The target was an HTH-type transcriptional regulator, possibly a single domain of it.

Target sequence: MIDKDIFRKRFDKAIAESGLSQREIARRLGVSPSTITGWLHGRTNVATDQITQISEVLHKDPAWFFTSDSKNDDVIKKLSDNQLTLAMSVDPDITDEQLQQAINYVRFMKEQEDRKNDTNGKN

Starting antibody Fv, numbered sequentially along each chain: VH: QVQLVESGGGVVQPGRSLRLSCAASGFSFSNYEMHWVRQAPGKGLEWVAIIQRGGNEKYYADSVKGRFTISRDNSKNTLHLQMNSLRAEDTAIYYCAREAQIDGSLLDTDAMDVWGQGTTVTVSS VL: QSVLTQPPSVSEAPRQRVTISCSGSSSNIGRSDVNWYQQFPGKAPKLLIYYNDQRPSGVSDRFSGSKSGTSASLAISGLQSEDEAYYYCAAYDVSTGSIVFGGGTKLTVL

Backbone model:
């Protein structure tokens, strides 16, 4: 069973890294642009042989599309300056519990900012 | 209100050129793929061309390749079709059309959800 | 010569159901989603169905679409005189990178 959430996130990332437009990727794959949209939105599933073709067009290993983002050096290369500054600011002796509390606090702050933005956008 | 308005049609002789324009309003023009579609008198719809939202990628029907050029100016919200070496069979109403998006996403659908009323091009001696 | 084949005309009585067929090939309908457009005389086309079976906002649920293999169908139930129009199917063709249309079907409500 292919985890559709992992594939869709990796696929979207591979498209962004390729520098190719959705329409050009579709041309190279021999599919319609709306087919790629359906894959990204989870409306349709990618067939196994299509994963091979996608891997060739986007210059990824087929297995790359099913790898978690949390463990790769490529993930580190894509951190923003702010995210990297935060990571470097954490004491290496922090416990898992302390780390989770910090994560929860950052999520809370983001949620408060998002609520403010949603309120302003609903007029 | 979302609106597309074509202009630049007219009567021309074979071998001449025309430039069509399409003014867009009421939506973020630069986020949408745009099409030209034509309809000859008493005939059905024929797709002519598409231009990618950034303006860098263009695709044409075989019937117009090498003669027509689609372009856009995102700062002025305008779409254009430069038609050179016109032929009698290019006689048609020309529509500009906006490609539909899903929930405001920048994802292609190949469906055209907003159309102008068209501008008429007649190529005759 | 349209790339997609539609009957030139169909007719049916008010309040009845009609279907309009659209036949293509493996390079278009077989690999691409089908869209349908309604066009009244002298007017621009209007998107009626996209993604084979989805209705845009404002389109009556009397209109429905389906696709099977290299063919598609538009169904209109509860026919009204206001449904008299031309109906076009369309799909992306992967061999040409173009959108192709059917020749159009004139619907008459008797």
């Amino acid at each position: 069973m292919i985890d559709k959430d992992i594939f869709r996130k990796r696929f979207d990332k591979a498209i962004a890294e390729s520098g190719l437009s959705q329409r050009e990727i579709a041309r190279r794959l021999g599919v319609s642009p709306s087919t790629i949209t359906g894959w990204l939105h989870g409306r349709t599933n990618v067939a196994t042989d299509q994963i091979t073709q996608i891997s060739e067009v986007l210059h990824k290993d087929p297995a790359w599309f099913f790898t978690s983002d949390s463990k790769n050096d490529d993930v580190i290369k894509k951190l923003s300056d702010n995210q990297l500054t935060l990571a470097m600011s954490v004491d290496p002796d922090i416990t898992d519990e302390q780390l989770q509390q910090a994560i929860n606090y950052v999520r809370f702050m983001k949620e408060q900012e998002d609520r403010k933005n949603d309120t302003n956008g609903k007029n | 209100q979302v609106q597309l308005v074509e202009s630049g049609g007219g009567v021309v002789q074979p071998g001449r050129s025309l430039r069509l324009s399409c003014a867009a309003s009421g939506f973020s023009f630069s986020n949408y793929e745009m099409h030209w579609v034509r309809q000859a008198p008493g005939k059905g719809l024929e797709w002519v061309a598409i231009i990618q939202r950034g303006g860098n990628e263009k695709y044409y029907a075989d019937s117009v390749k090498g003669r027509f050029t689609i372009s856009r100016d995102n700062s002025k919200n305008t779409l254009h079709l430069q038609m050179n070496s016109l032929r009698a069979e290019d006689t048609a109403i020309y529509y500009c059309a906006r490609e539909a998006q899903i929930d405001g996403s920048l994802l292609d659908t190949d469906a055209m959800d907003v159309w102008g009323q068209g501008t008429t091009v007649t190529v005759s001696s | 010569q349209s790339v997609l084949t539609q009957p030139p005309s169909v007719s049916e009585a008010p309040r009845q159901r009609v279907t309009i067929s659209c036949s293509g090939s493996s390079s278009n309908i077989g690999r691409s989603d089908v869209n349908w457009y309604q066009q009244f005389p002298g007017k621009a086309p209007k998107l009626l169905i996209y993604y084979n079976d989805q209705r845009p906002s404002g389109v009556s649920d009397r209109f429905s679409g389906s696709k099977s293999g290299t063919s598609a169908s538009l169904a209109i139930s509860g026919l009204q005189s206001e449904d008299e129009a031309y109906y076009y199917c369309a799909a992306y063709d992967v061999s040409t990178g173009s959108i192709v249309f059917g020749g159009g079907t004139k619907l008459t409500v008797l």

All structures and outcomes here were computed predictions, untested by experiment.

The first step combined heavy E57D, heavy S105K and light S32R, and predicted affinity fell sharply. Heavy E57 had hydrogen-bonded to target S21, while the two serines had contributed little. The variant could not be placed reliably on the target, so its contacts offered no explanation.

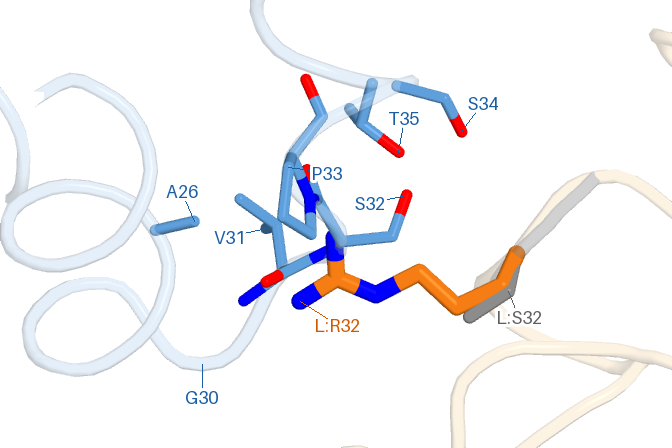
Light S32R, overlaid on the earlier pose near target G30 to T35, with the old side chain gray, the new one orange and target residues blue. The close-ups each come from a single predicted structure, whose polar contacts are dashed; some don't hold up in repeat predictions, and the text doesn't count them.

Engineered into the parent sequence, heavy S28T, E33F and E57T with light R31K greatly loosened predicted binding. Heavy E33 gave up its salt bridge to target R23, and heavy T57 lacked the hydrogen bond to target S21. These losses were plausible causes, since the other edits changed no contacts.

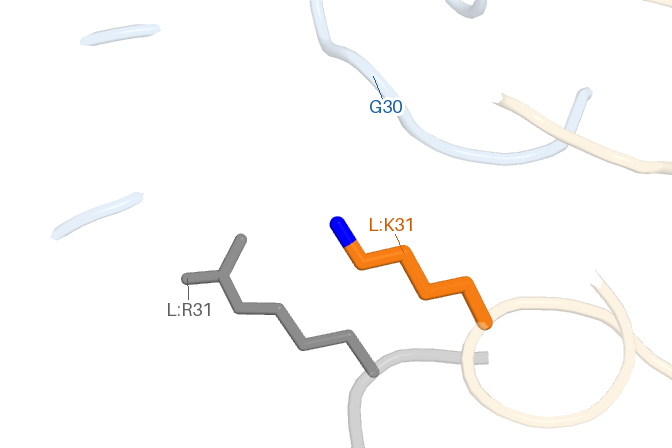
Light R31K beside target G30.

With heavy Q52G, heavy D108E and light R31K, the antibody was predicted to bind better, and this became the parent sequence. Light K31 gained a backbone hydrogen bond to target T35, and light Y51 gained contacts with target T37 and R43. Heavy E108 still held target Q22 and T37 but lost the salt bridge to R23, while heavy 52 made no contact. No single edit could be credited.

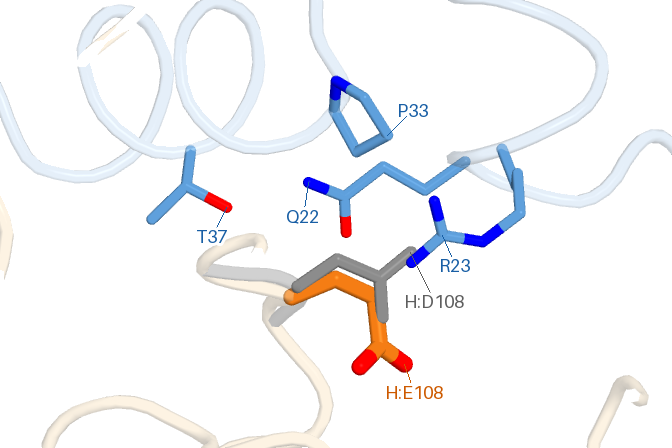
Heavy D108E with target Q22, R23, P33 and T37.

The variant carrying heavy E57F, D103T and D110Q with light T96L was predicted to associate far less readily. Heavy F57 could only rest against target S21 and R23. Heavy Q110 traded a salt bridge to R23 for a hydrogen bond and stopped hydrogen-bonding to target S34. The lost polar contacts probably mattered more than the other, peripheral edits.

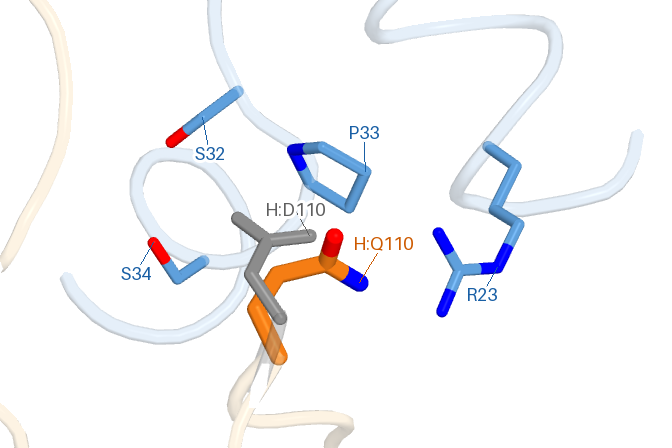
Heavy D110Q with target R23, S32, P33 and S34.

Introducing heavy S30R left predicted affinity about the same. Neither side chain engaged the target, and the edit was not kept.

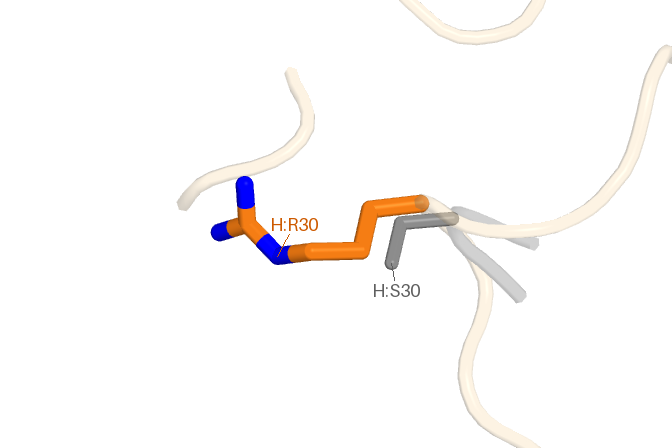
Heavy S30R, with no target residue close enough to draw.

Under heavy Y59R, light S32T and light D33K, predicted affinity dropped steeply. Heavy Y59 had lain against target R23 and R27, whereas arginine brought a like charge near R27. Light T32 leaned on target S32, but light K33 lost the aspartate's hydrogen bond to target S34 and salt bridge to R43. Positive charge seemed poorly suited to these arginine-bearing patches.

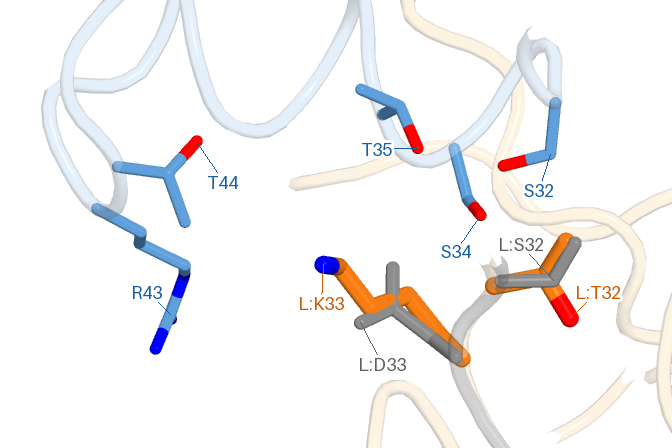
Light D33K and S32T near target S32, S34, T35 and R43.

Placed in the parent sequence, heavy D103V preserved predicted binding. This position made no lasting contact with either side chain, and the aspartate stayed.

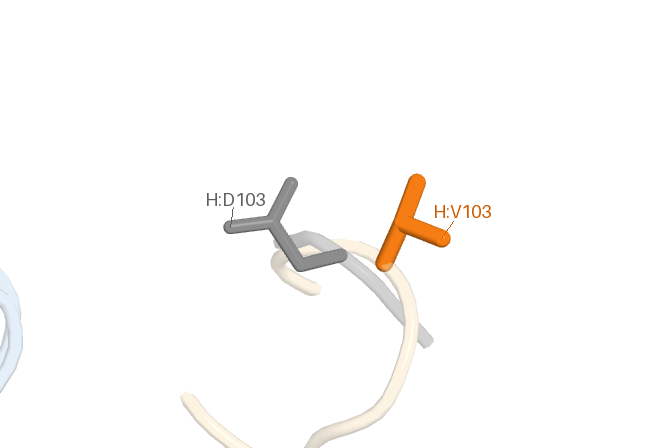
Heavy D103V, with the old binder overlaid on the new pose and no target residue in range.

With heavy T109S and light D53N, G97F and S98T, the antibody was expected to bind better, and all four were carried forward. Light G97 had only grazed target R27, whereas phenylalanine packed against it, as aromatic rings often do with arginine. The other edited residues made little or no contact. Heavy D110 also exchanged its salt bridge to target R23 for a hydrogen bond to target S32. The ring was an attractive explanation, but it was not tested alone.

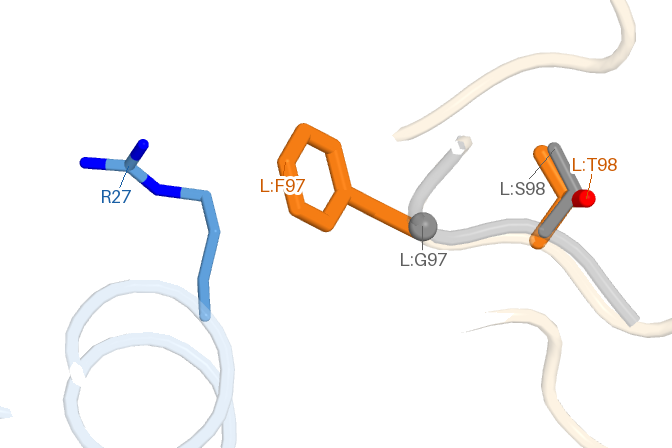
Light G97F and S98T beside target R27.

The variant with heavy Y59Q, L107E and S109L and light F97E was predicted to associate about as readily as the parent sequence, which was retained. Heavy Q59 lost contact, while light E97 still lay against target R27. Heavy E107 kept the leucine's packing on target T37, L40 and H41 and added a hydrogen bond to H41, but approached the like-charged target D12. Gains and losses may have cancelled.

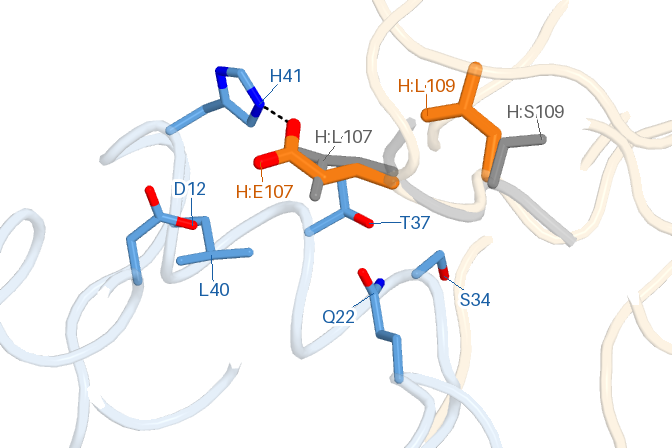
Heavy L107E and S109L near target D12, T37, L40 and H41.

Introducing heavy E33D, I102G and S105L with light V94R greatly decreased predicted affinity. Heavy D33 kept the salt bridge to target R23, and light R94 kept the packing on target G30 and V31, adding a hydrogen bond to the G30 backbone. Heavy 102 and 105 had only brushed target H41. Some neighboring contacts shifted, but none clearly explained so large a fall.

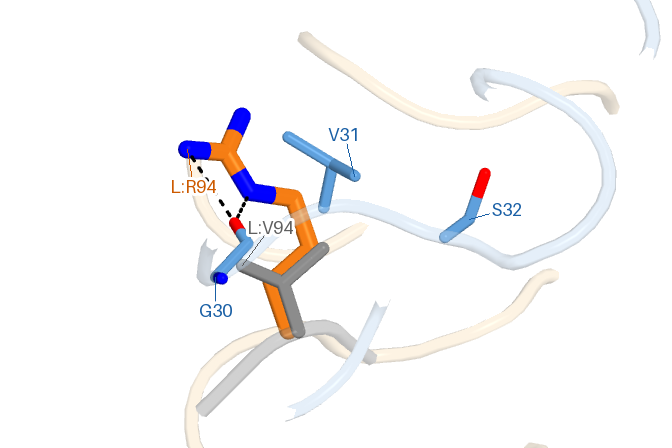
Light V94R near target G30, V31 and S32, with the old binder overlaid on the new pose.

Under heavy E33F, heavy E108D and light F97P, predicted affinity went down markedly. Heavy D108 still held target Q22 and T37, and light P97 still touched target R27. Heavy F33 packed on target R23 but could not pair with its charge, which again suggested that this salt bridge mattered.

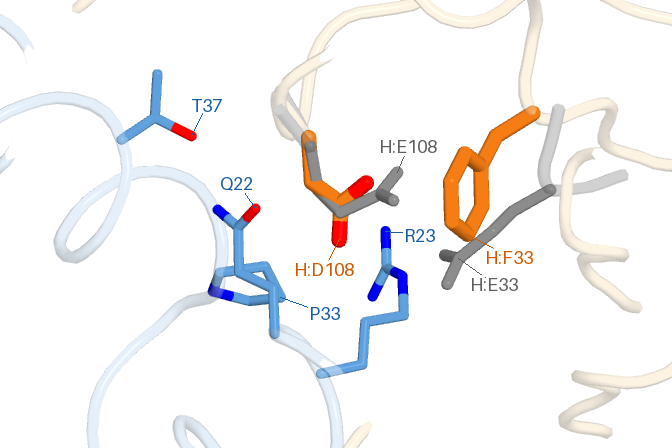
Heavy E108D and E33F with target Q22, R23, P33 and T37.

Engineered into the parent sequence, heavy I102H, L107T and E108D roughly preserved predicted binding and were not adopted. Heavy H102 settled against target T37 and H41, perhaps compensating for the smaller T107, which no longer reached L40 or H41. Heavy D108 and D110 regained salt bridges to target R23 without a net benefit. Aspartate at heavy 108 was therefore unlikely to explain the previous step's fall by itself.

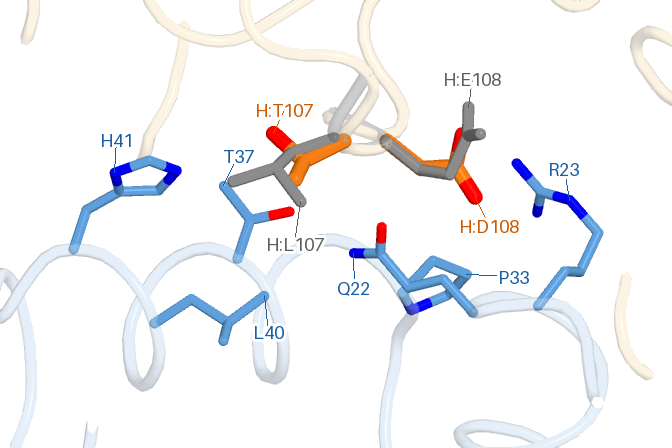
Heavy E108D and L107T near target Q22, R23, T37, L40 and H41.

With heavy S105Q and light K31R, D33Y and Y51R, the antibody was predicted to bind much worse. Light Y33 lost the hydrogen bond to target S34 and the salt bridge to R43, light R51 put positive charge beside R43, and light R31 lost a hydrogen bond to the target G30 backbone. Heavy D103 picked up a salt bridge to R43, apparently too little to compensate.

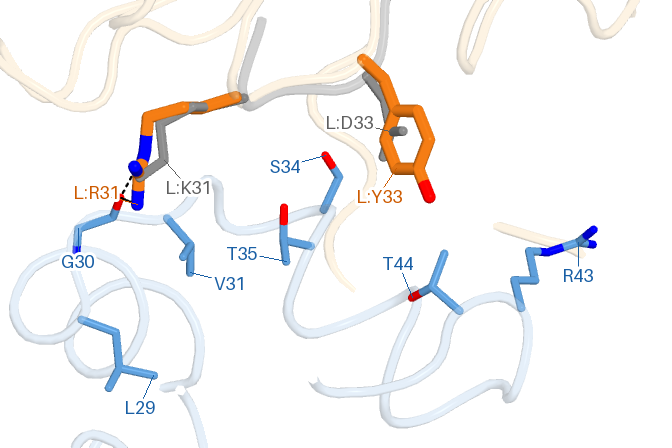
Light D33Y and K31R near target G30, S34, T35 and R43.

Heavy S30R, tried on the current parent sequence, gave a variant predicted to associate about equally well. It again made no contact and was left out.

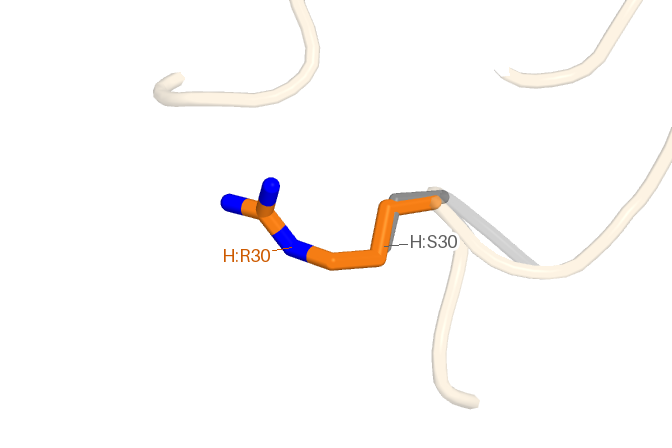
Heavy S30R, with no target residue nearby.

Introducing heavy Y59L and S109K with light S32Q and F97M substantially decreased predicted affinity. Heavy L59 lost the tyrosine's packing on target R23 and R27, although light M97 still met R27 and light Q32 gained hydrogen bonds to target S32 and T35. Heavy K109 only skimmed target S34. Both aromatics had been replaced earlier without a net cost, so their removal was an incomplete explanation.

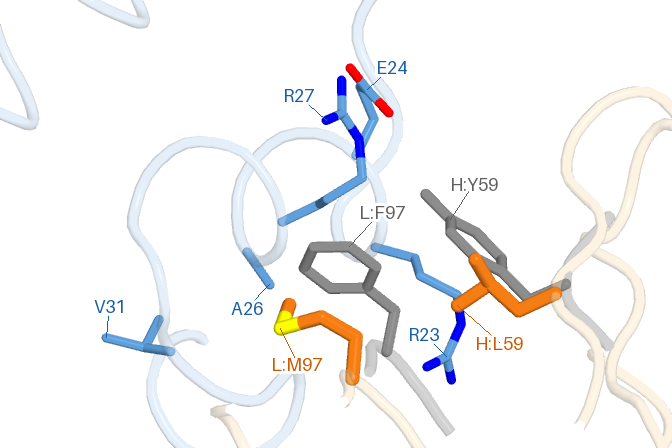
Heavy Y59L and light F97M near target R23, E24 and R27.

Under heavy L106D alone, predicted affinity went up, and the edit joined the parent sequence. Neither residue held a contact with the target, so the contacts did not explain the gain. An effect on loop shape or overall charge was possible.

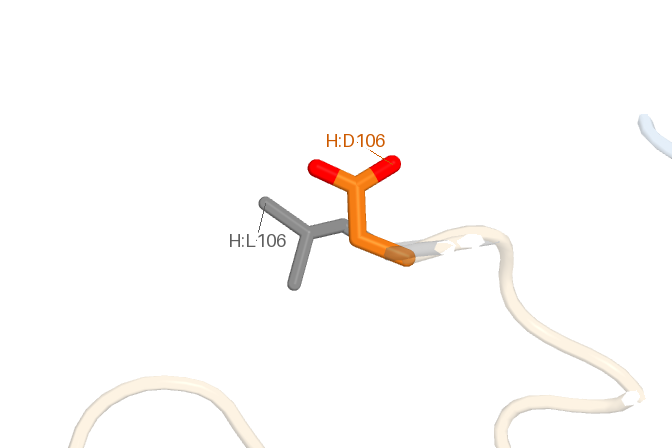
Heavy L106D, with no target residue close enough to show.

Engineered into the parent sequence, heavy S105R and D110S with light K31R and F97S greatly loosened predicted binding. Heavy R105 formed a salt bridge with target D12, light S97 still touched target R27, and light 31 stayed marginal. Heavy S110, however, lost the aspartate's hydrogen bonds to target S32 and S34, a likely contributor because glutamine had also lost the S34 bonds.

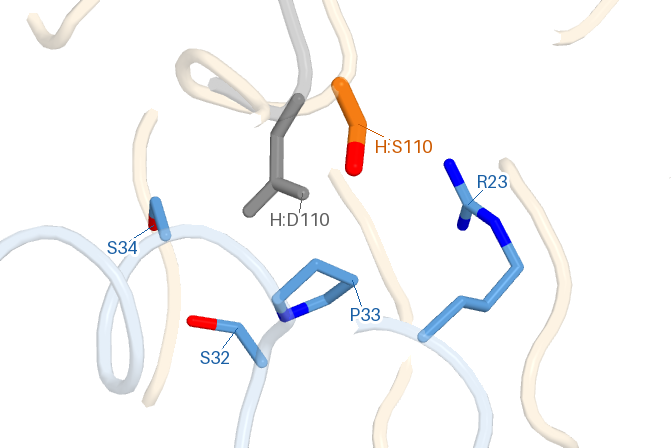
Heavy D110S with target R23, S32, P33 and S34.

The best design carried heavy Q52G, L106D, D108E and T109S with light R31K, D53N, G97F and S98T. It was predicted to bind far better than the start, with a confidently modelled interface.

Final sequence: VH: QVQLVESGGGVVQPGRSLRLSCAASGFSFSNYEMHWVRQAPGKGLEWVAIIGRGGNEKYYADSVKGRFTISRDNSKNTLHLQMNSLRAEDTAIYYCAREAQIDGSDLESDAMDVWGQGTTVTVSS VL: QSVLTQPPSVSEAPRQRVTISCSGSSSNIGKSDVNWYQQFPGKAPKLLIYYNNQRPSGVSDRFSGSKSGTSASLAISGLQSEDEAYYYCAAYDVSTFTIVFGGGTKLTVL

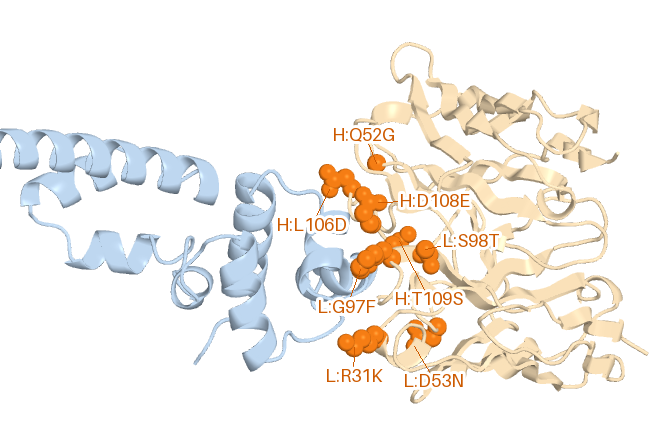
The final complex, with the target pale blue, the binder pale orange and side chains that differ from the start as orange spheres.

Overall, the predictions favored acidic side chains facing the target's arginines and serines. Heavy E33 and E99 paired with target R23, heavy E57 hydrogen-bonded to S21, heavy D110 to S32 and S34, and light D33 bridged S34 and R43. Either acid could serve at heavy 108, whose backbone held target Q22 and T37.

Around these polar contacts, the favored design used aromatic or aliphatic packing: heavy I50 and Y59 on target R23, heavy Y59 and light F97 on R27, light Y51 on R43, light Y92 on S32 and P33, light V94 on G30 and V31, and heavy L107 on T37, L40 and H41. Heavy 59, heavy 107 and light 97 tolerated some polar replacements in combination. Away from the target, aspartate was favored over leucine at heavy 106.

The predictions argued against positive charge beside target R27 or R43, and against replacing heavy E33, E57 or D110 or light D33. Even aspartate at heavy 33 or 57 appeared only in much weaker variants, as did every replacement of heavy S105 or light S32. All of those edits came in groups, so their individual costs remained uncertain.